The surface our binder covers is a patch of bacterial glutamate synthase where beta strands and their adjoining loops present a spread of aromatic and aliphatic side chains. Every structure and binding effect we look at comes from computation, not from experiment.

Here is the target: MHGNQGMNDAPITFRFKGTAGQSFGVWNAGGLHLRLEGDANDYVGKGMTGGKIVITPPGGSPFATEDSAIIGNTCLYGATGGKLFATGTAGERFAVRNSGAHAVVEGTGDHCCEYMTGGFVCVLGKTGYNFGSGMTGGFAYVLDLDNGFYDRVNHELVEIQRINNEAMEAYRSHLESVLAEYVEETGSEWGQNLLENLDDYLRKFWLVKPKAASLKSLLSSTRANPQ

And here is the starting minibinder, 85 residues long: ELEVPIKSQEELFEVLSILRDNQSDRERDSELSIEIEVDFDDDSPKIHIYADDDDDDDDYDDDAASEIFRRLADAFRENGLEAEV

Predicted structure:
Amino acid sequence: MHGNQGMNDAPITFRFKGTAGQSFGVWNAGGLHLRLEGDANDYVGKGMTGGKIVITPPGGSPFATEDSAIIGNTCLYGATGGKLFATGTAGERFAVRNSGAHAVVEGTGDHCCEYMTGGFVCVLGKTGYNFGSGMTGGFAYVLDLDNGFYDRVNHELVEIQRINNEAMEAYRSHLESVLAEYVEETGSEWGQNLLENLDDYLRKFWLVKPKAASLKSLLSSTRANPQ
Amino acid sequence: ELEVPIKSQEELFEVLSILRDNQSDRERDSELSIEIEVDFDDDSPKIHIYADDDDDDDDYDDDAASEIFRRLADAFRENGLEAEV
């Protein structure tokens, strides 16, 4: 046995069922793939350095995932790597101080991506206020169905732009690949609908990025994410 | 089967880390997945650990699985955790 902290080439999948409570997946690391059929609470994936956390609602749940909470507040706080996919909404302070993790959720509360320095976050639904405050690296995709997202952004250090034009094809292609992975891992019906109809929804997506960052450098930075 | 009582998310992380760090080369090469069933609503939550060979879901090699579980139980006990095979 030659295991090492987060350097395992053959990931181990752990399957959980039920309500996981606070801090599910805290300090998750390379080689640790956690799959939860159920829900969790605050601090999911806090301090994650690698691996993958996938949270899906229990089978037979009668709710629309983009409107139903599945994880709590302050999830992905201070993560440096790894992936988090949750088929439902997250609470406040999602991905605060994230420096390298990749995430897809279907909605968030206030203060999403505050002080983020790297990685990316994809929100497939409504966010709260003060989005991107202090964000100096990384980027986000946000689906803005109610046309209210502009007013929810903290515009001090970030700008938002559309991705439904020829100059943004690299980001459109990346978003499509992110949605494909998300759907494959989660089976999200909402995610599948967006993927199948992406050309129709693309005009409702925003790219959120730091004002000082170049589009080319941001996308290339997503290539190294230990799993 | 290996049974490990847990009482916190920090203890769960410790258990998962031990499992990751004690894989054999054969387990690693076979892309072995370890299935864990946990009921957090239970008064005495425990982890039940099963080995799943990607080549055949219906028929495990009993000798290889037994060796894996013995090695893991030893690693848990060396780290001060209870373990029952």

The binder meets this patch with its first helix, its second strand and the loop that follows. Each round mutates the working design, meaning the best binder so far, and only improvements are carried forward. Residues belong to the binder unless I assign them to the target.

We begin on the helix with p.Phe13Tyr, where the phenylalanine rests against target Trp27. The mutation is predicted to diminish binding. The variant cannot be placed reliably, so we can only infer that a hydroxyl is unwelcome in this nonpolar contact.

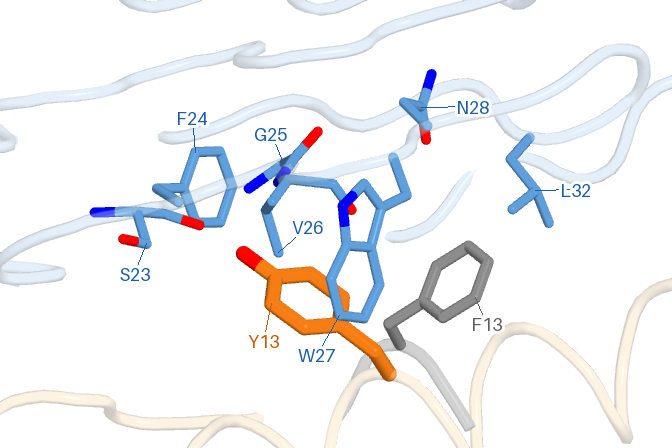
Here is p.Phe13Tyr overlaid on the earlier pose, old side chain gray and new orange, with target residues including Trp27 and Leu32 in blue. Only one of the repeated predictions is pictured each time, with dashes for its possible hydrogen bonds; the text goes by what most predictions agree on, which may be fewer bonds.

Round two, p.Gln23Gly, removes a helix side chain that touches target Ile12. Predicted binding is essentially unchanged, so glutamine stays. Glycine makes no lasting contact, while Gln9 picks up target Phe24. The glutamine at 23 probably contributes little.

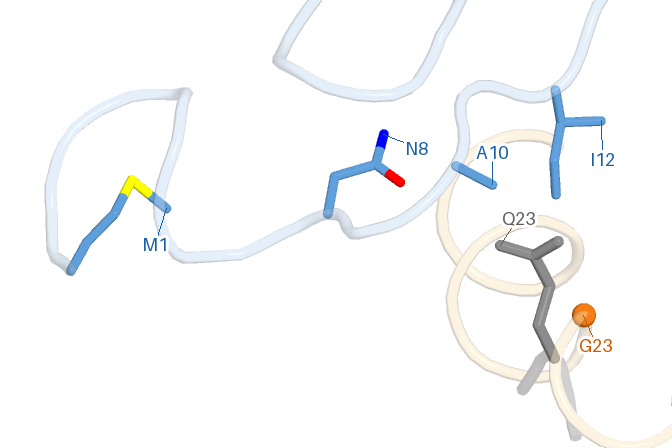
This is p.Gln23Gly, near target Ala10 and Ile12.

Round three combines p.Asp25Asn, p.Arg28Lys, p.Glu37Gly and p.Val38Ile. On the helix, Asp25 has no regular partner and Arg28 meets target Ala10; on the strand, Glu37 grazes target Arg15 and Val38 lies against target Phe16. The set is computed to be unfavorable, with no dependable pose. Glycine may loosen the strand, but no mutation is isolated.

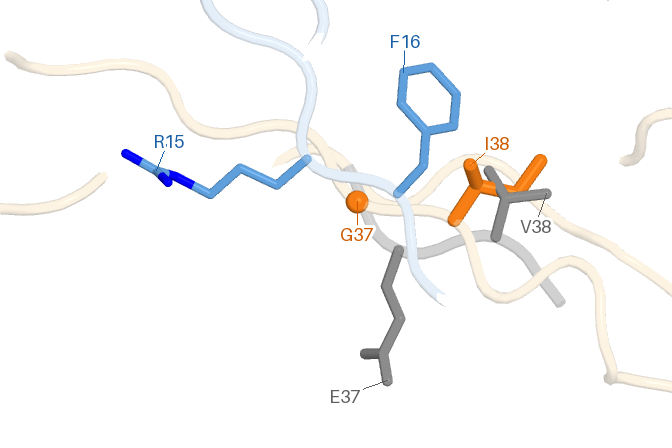
We see p.Val38Ile and p.Glu37Gly with target Arg15 and Phe16.

Next is p.Gln9Ala. This helix glutamine hydrogen-bonds to the backbone of target Ala20 and Gln22 and touches target Ser23. The mutation is predicted to boost binding, and we keep it. Alanine gives up those bonds but holds the serine contact, and Phe40 gains target Thr19. Perhaps a small side chain lets the binder settle against this target loop.

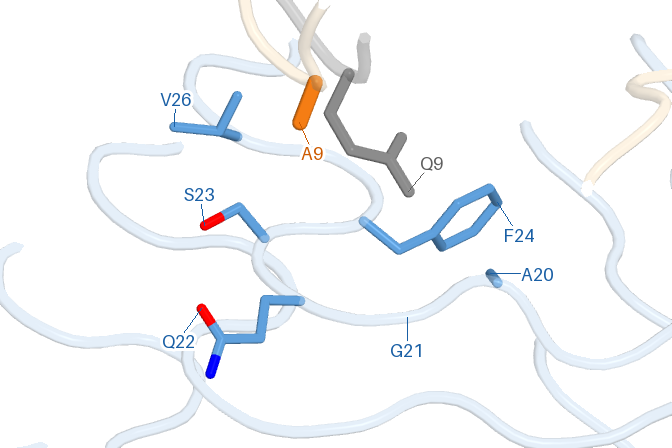
Here p.Gln9Ala faces target Ala20, Gln22 and Ser23.

Round five brings p.Leu12Phe, p.Arg20Leu and p.Ile36Leu. Leu12 touches target Phe16 and Phe24, and strand residue Ile36 touches target Phe14. Arg20 reaches from the helix to target His2, Ile12, Gly31 and Leu32, hydrogen-bonding to that histidine and the target's Gly30 backbone. Together they are predicted to diminish binding sharply. No credible pose emerges; lost arginine hydrogen bonds or crowding at position 12 could be responsible.

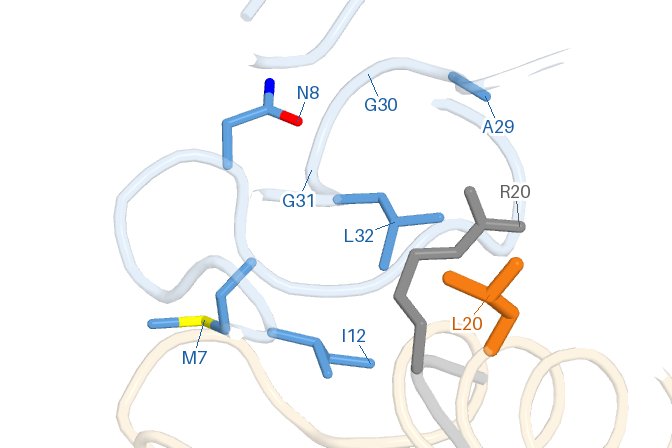
This view shows p.Arg20Leu with target Ile12, Gly30, Gly31 and Leu32.

Now take p.Glu10Val, p.Leu16Trp, p.Ser17Leu and p.Phe40Asn. Along the helix, Glu10 contacts target Val26 and Trp27, Leu16 sits among target Phe14, Phe16, Leu32 and Leu34, and Ser17 brushes target Leu32. In the loop, Phe40 meets target Thr19 and Ala20. The combination is computed to be strongly unfavorable, and its placement is uncertain. An oversized tryptophan and a lost aromatic ring are both plausible causes.

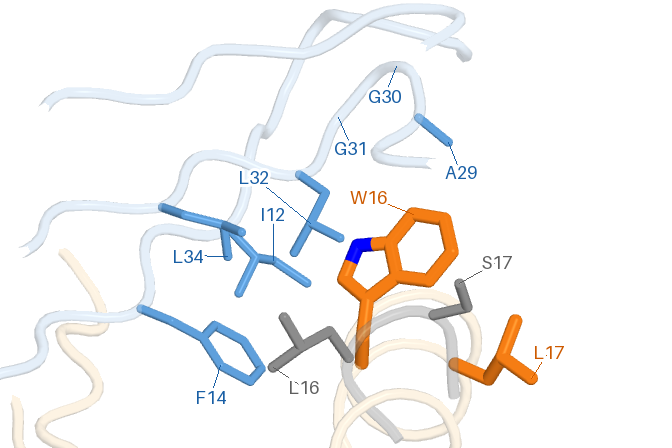
Here are p.Leu16Trp and p.Ser17Leu beside target Phe14, Leu32 and Leu34.

Round seven, p.Leu19Val, shortens a helix residue lying on target Phe14. It is computed to be favorable and joins the working design. Valine keeps that contact, and Ile36 gains a backbone hydrogen bond with target Arg15. Less bulk may let the strands draw together.

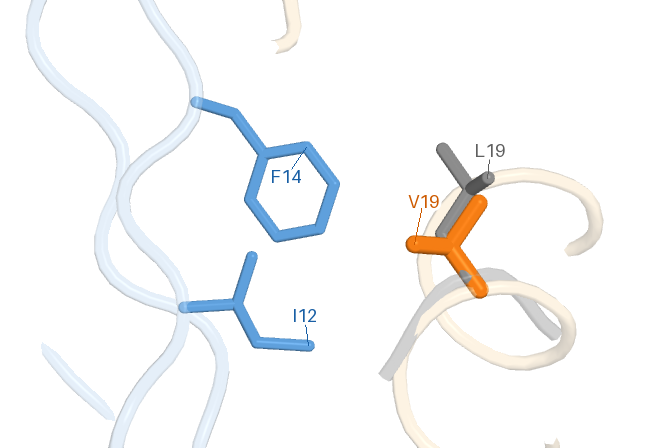
We see p.Leu19Val with target Ile12 and Phe14.

Round eight tries p.Glu10Asn, p.Leu12Glu, p.Asp25Met and p.Arg28Val, all on the helix. Glu10 touches target Trp27, Leu12 touches target Phe16, Asp25 has no stable contact, and Arg28 skims target Met7 and Ala10. The set is predicted to diminish binding greatly. Without a trustworthy pose, one reasonable guess is the cost of burying a charge at position 12.

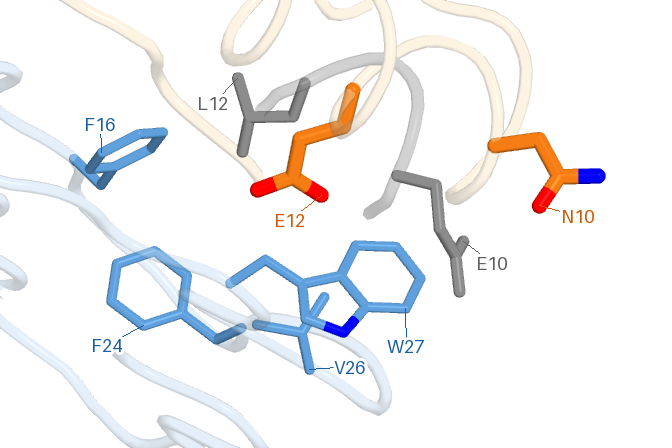
Here p.Leu12Glu and p.Glu10Asn appear with target Phe16, Phe24 and Trp27.

Then come p.Glu10Val, p.Arg28Leu, p.Glu37Gln and p.Phe40Leu. Glu10 leans on target Trp27, Arg28 just reaches target Met7 and Ala10, and Glu37 grazes target Arg15. Phe40 now spans target Phe16, Gly18, Thr19, Ala20, Phe24 and Leu36, with a backbone bond to target Lys17. This round is computed to be unfavorable. Positions 10 and 37 keep their contacts, but Leu28 disengages, Leu40 misses target Phe24 and Leu36, and Leu16 loses target Phe16. Leucine may underfill the space at 40, though the other mutations could contribute.

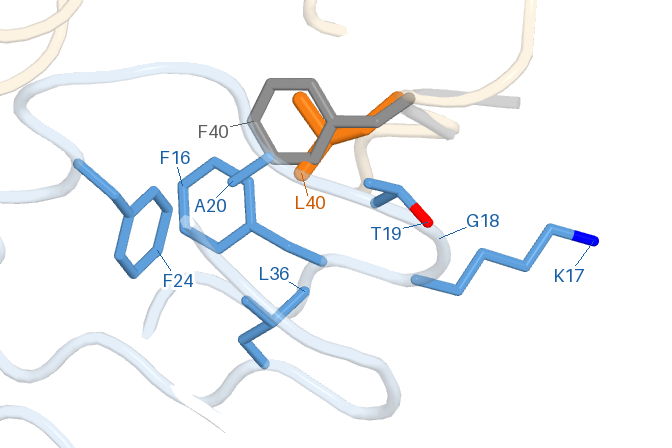
This is p.Phe40Leu among target Phe16, Ala20, Phe24 and Leu36.

Round ten groups p.Glu10Ser, p.Ile36Leu, p.Asp39Glu and p.Phe40Leu. Glu10 contacts target Trp27, Ile36 contacts target Phe14 and Arg15, Asp39 forms a salt bridge from the strand to target Lys17, and Phe40 sits as before. The result is computed to be highly unfavorable, leaving no convincing pose. A disturbed salt bridge might compound the loss of the ring.

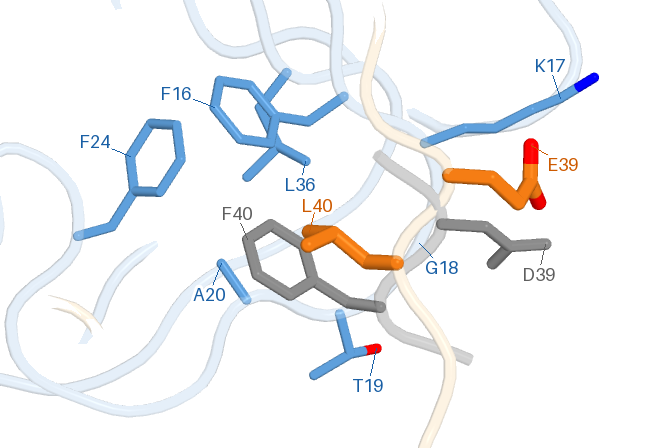
We see p.Phe40Leu and p.Asp39Glu with target Phe16, Lys17 and Phe24.

What about p.Ile36Leu alone? The isoleucine lies on target Phe14 and shares a backbone bond with target Arg15. The swap is computed to be about neutral and is not kept. Leucine preserves both interactions, suggesting that either isomer suits this spot.

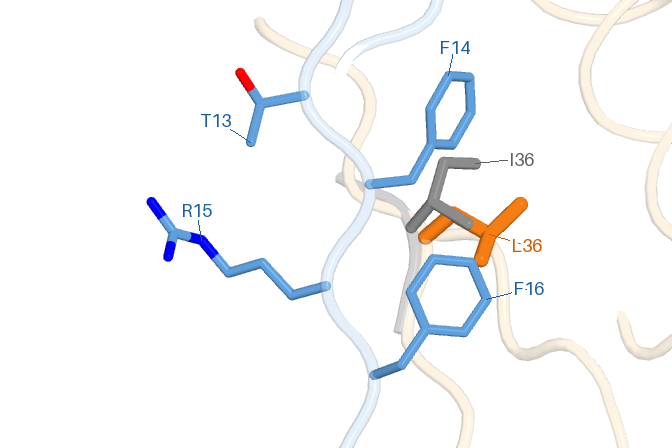
Here is p.Ile36Leu alongside target Phe14, Arg15 and Phe16.

Round twelve makes p.Ala9Lys, p.Ser17Gly, p.Val19Thr and p.Glu37Ile. Ala9 touches target Ser23 and Val19 target Phe14, while Ser17 and Glu37 brush target Leu32 and Arg15, respectively. These are predicted to diminish binding severely, and the pose is unresolved. Lysine may crowd the target loop, glycine may weaken the helix, or threonine may be too polar.

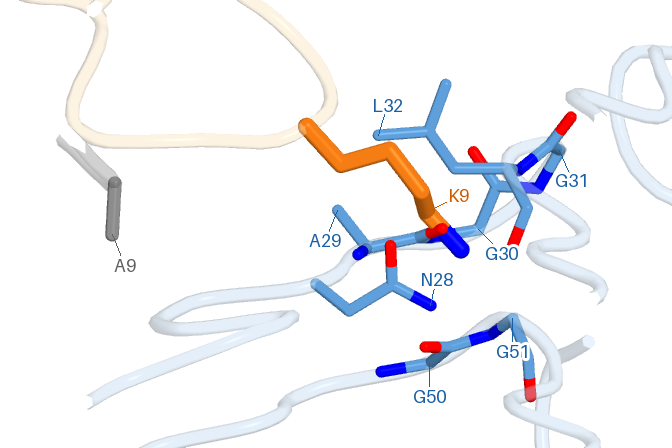
Overlaid on the earlier pose, p.Ala9Lys appears with target Asn28, Ala29 and Leu32.

Next we take p.Leu16Trp by itself, replacing the leucine among target Phe14, Phe16, Leu32 and Leu34. It is computed to be very unfavorable. No reliable complex results, probably because the indole is too large. This mutation could by itself account for round six.

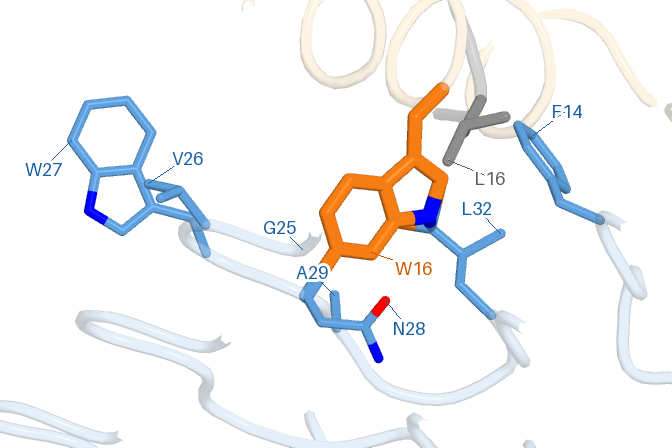
This view shows p.Leu16Trp with target Phe14, Trp27 and Leu32.

Round fourteen combines p.Glu27Arg, p.Glu31Gly, p.Ile36Leu and p.Glu37Asp. Neither helix residue Glu27 nor loop residue Glu31 has a consistent target partner; Ile36 meets target Phe14 and Arg15, and Glu37 skims that arginine. The set is predicted to boost binding, and all four are carried forward. Arg27 grazes target Ile12, Gly31 stays free, and Asp37 keeps its light contact. Binder Leu36 adds target Phe16 but loses the backbone bond. Broader packing may help, although leucine alone was neutral, so the credit stays with the group.

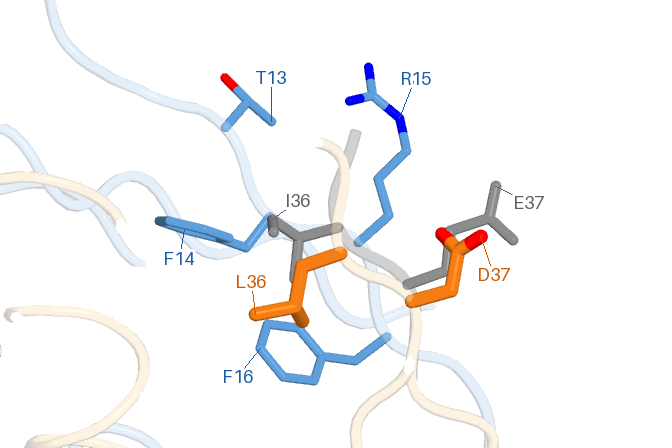
Here p.Ile36Leu and p.Glu37Asp lie beside target Phe14, Arg15 and Phe16.

Now consider p.Phe13Tyr, p.Arg20Ala and p.Glu35Arg. Phe13 contacts target Trp27, Asn28 and Leu32. Arg20 lies along target Ile12, Gly31 and Leu32 and bonds to target Gly30, while strand residue Glu35 has no lasting partner. The trio is predicted to diminish binding steeply, with no secure placement. Tyrosine was already unfavorable alone, and truncating the arginine plausibly adds to the cost.

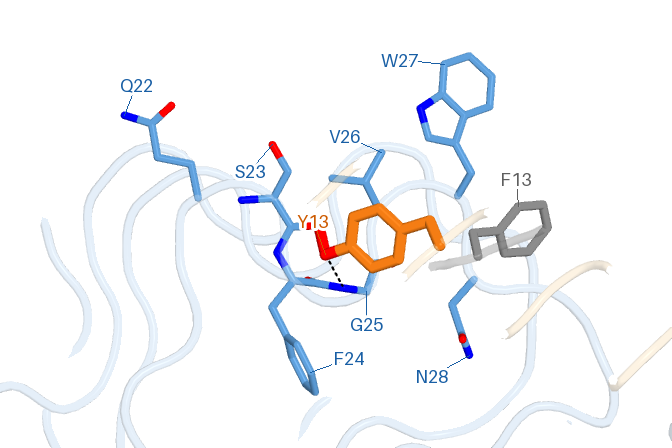
We see p.Phe13Tyr with target Phe24, Trp27 and Asn28.

Round sixteen introduces p.Ser17Leu, p.Arg26Ala and p.Tyr60Glu. Ser17 brushes target Leu32; Arg26 on the first helix and Tyr60 on the second hold no persistent target contact. The set is computed to be favorable and enters the working design. Leu17 lightly touches target Ala29 and Leu32, and the other two remain unengaged. These contacts hardly explain the gain.

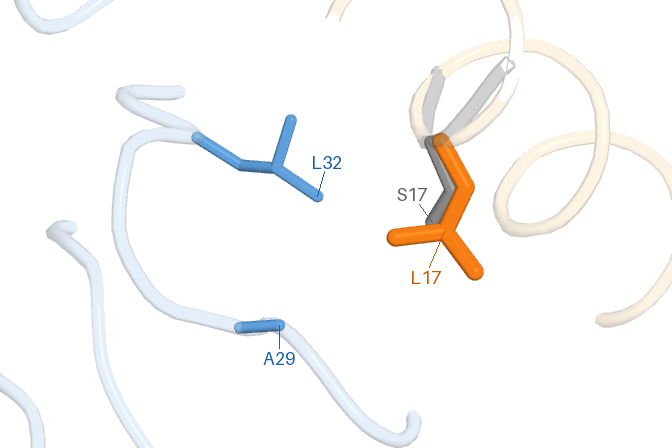
This is p.Ser17Leu near target Ala29 and Leu32.

Round seventeen tries p.Glu10Gln, p.Phe13His, p.Arg20Pro and p.Asp37Gly. Glu10 and Phe13 share target Trp27, with Phe13 also reaching target Asn28, Ala29 and Leu32. Arg20 keeps its contacts around target Gly30, and Asp37 grazes target Arg15. The combination is predicted to diminish binding heavily, and no pose can be trusted. Proline may break the helix, though a more polar ring or a looser strand could also matter.

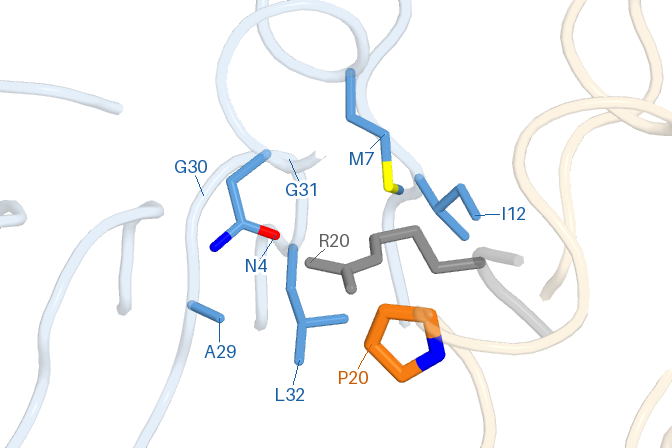
Here is p.Arg20Pro with target Ile12, Gly30, Gly31 and Leu32.

The best design overall is therefore the one from round sixteen, predicted to bind far better than the start. It carries p.Gln9Ala, p.Ser17Leu, p.Leu19Val, p.Arg26Ala, p.Glu27Arg, p.Glu31Gly, p.Ile36Leu, p.Glu37Asp and p.Tyr60Glu, and its interface is modelled with confidence.

Its sequence is: ELEVPIKSAEELFEVLLIVRDNQSDARRDSGLSIELDVDFDDDSPKIHIYADDDDDDDDEDDDAASEIFRRLADAFRENGLEAEV

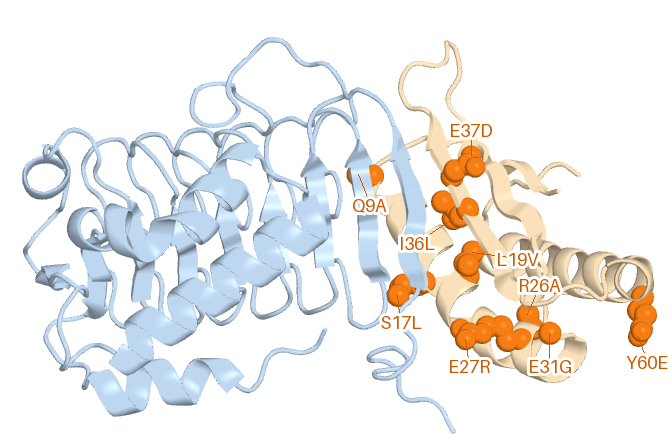
The whole final complex shows the target in pale blue, the binder in pale orange, and side chains changed from the start as orange spheres.

So what does this target want? The predictions favor a helix with a nonpolar face of well-matched sizes: Leu12 on target Phe16, Phe13 on target Trp27, and Leu16 amid target Phe14, Phe16, Leu32 and Leu34. They prefer compact residues at either side, alanine at 9 and valine at 19. Arg20 ties the helix to the target's Gly30 backbone, though it was never mutated alone.

Beside the helix, the favored model pairs a strand with the target's, through backbone bonds from Val38 to target Arg15 and Lys17 and from Phe40 to target Lys17. Position 36 takes leucine or isoleucine, the Phe40 ring reaches target Phe24 and Leu36, and Asp41 bonds to the backbone of target Thr19.

The predictions argue most directly against tryptophan at 16 and tyrosine at 13. Less certainly, because these came in groups, they discourage charge at 9 or 12, replacing Arg20, glycine at 37, and a smaller side chain at 40.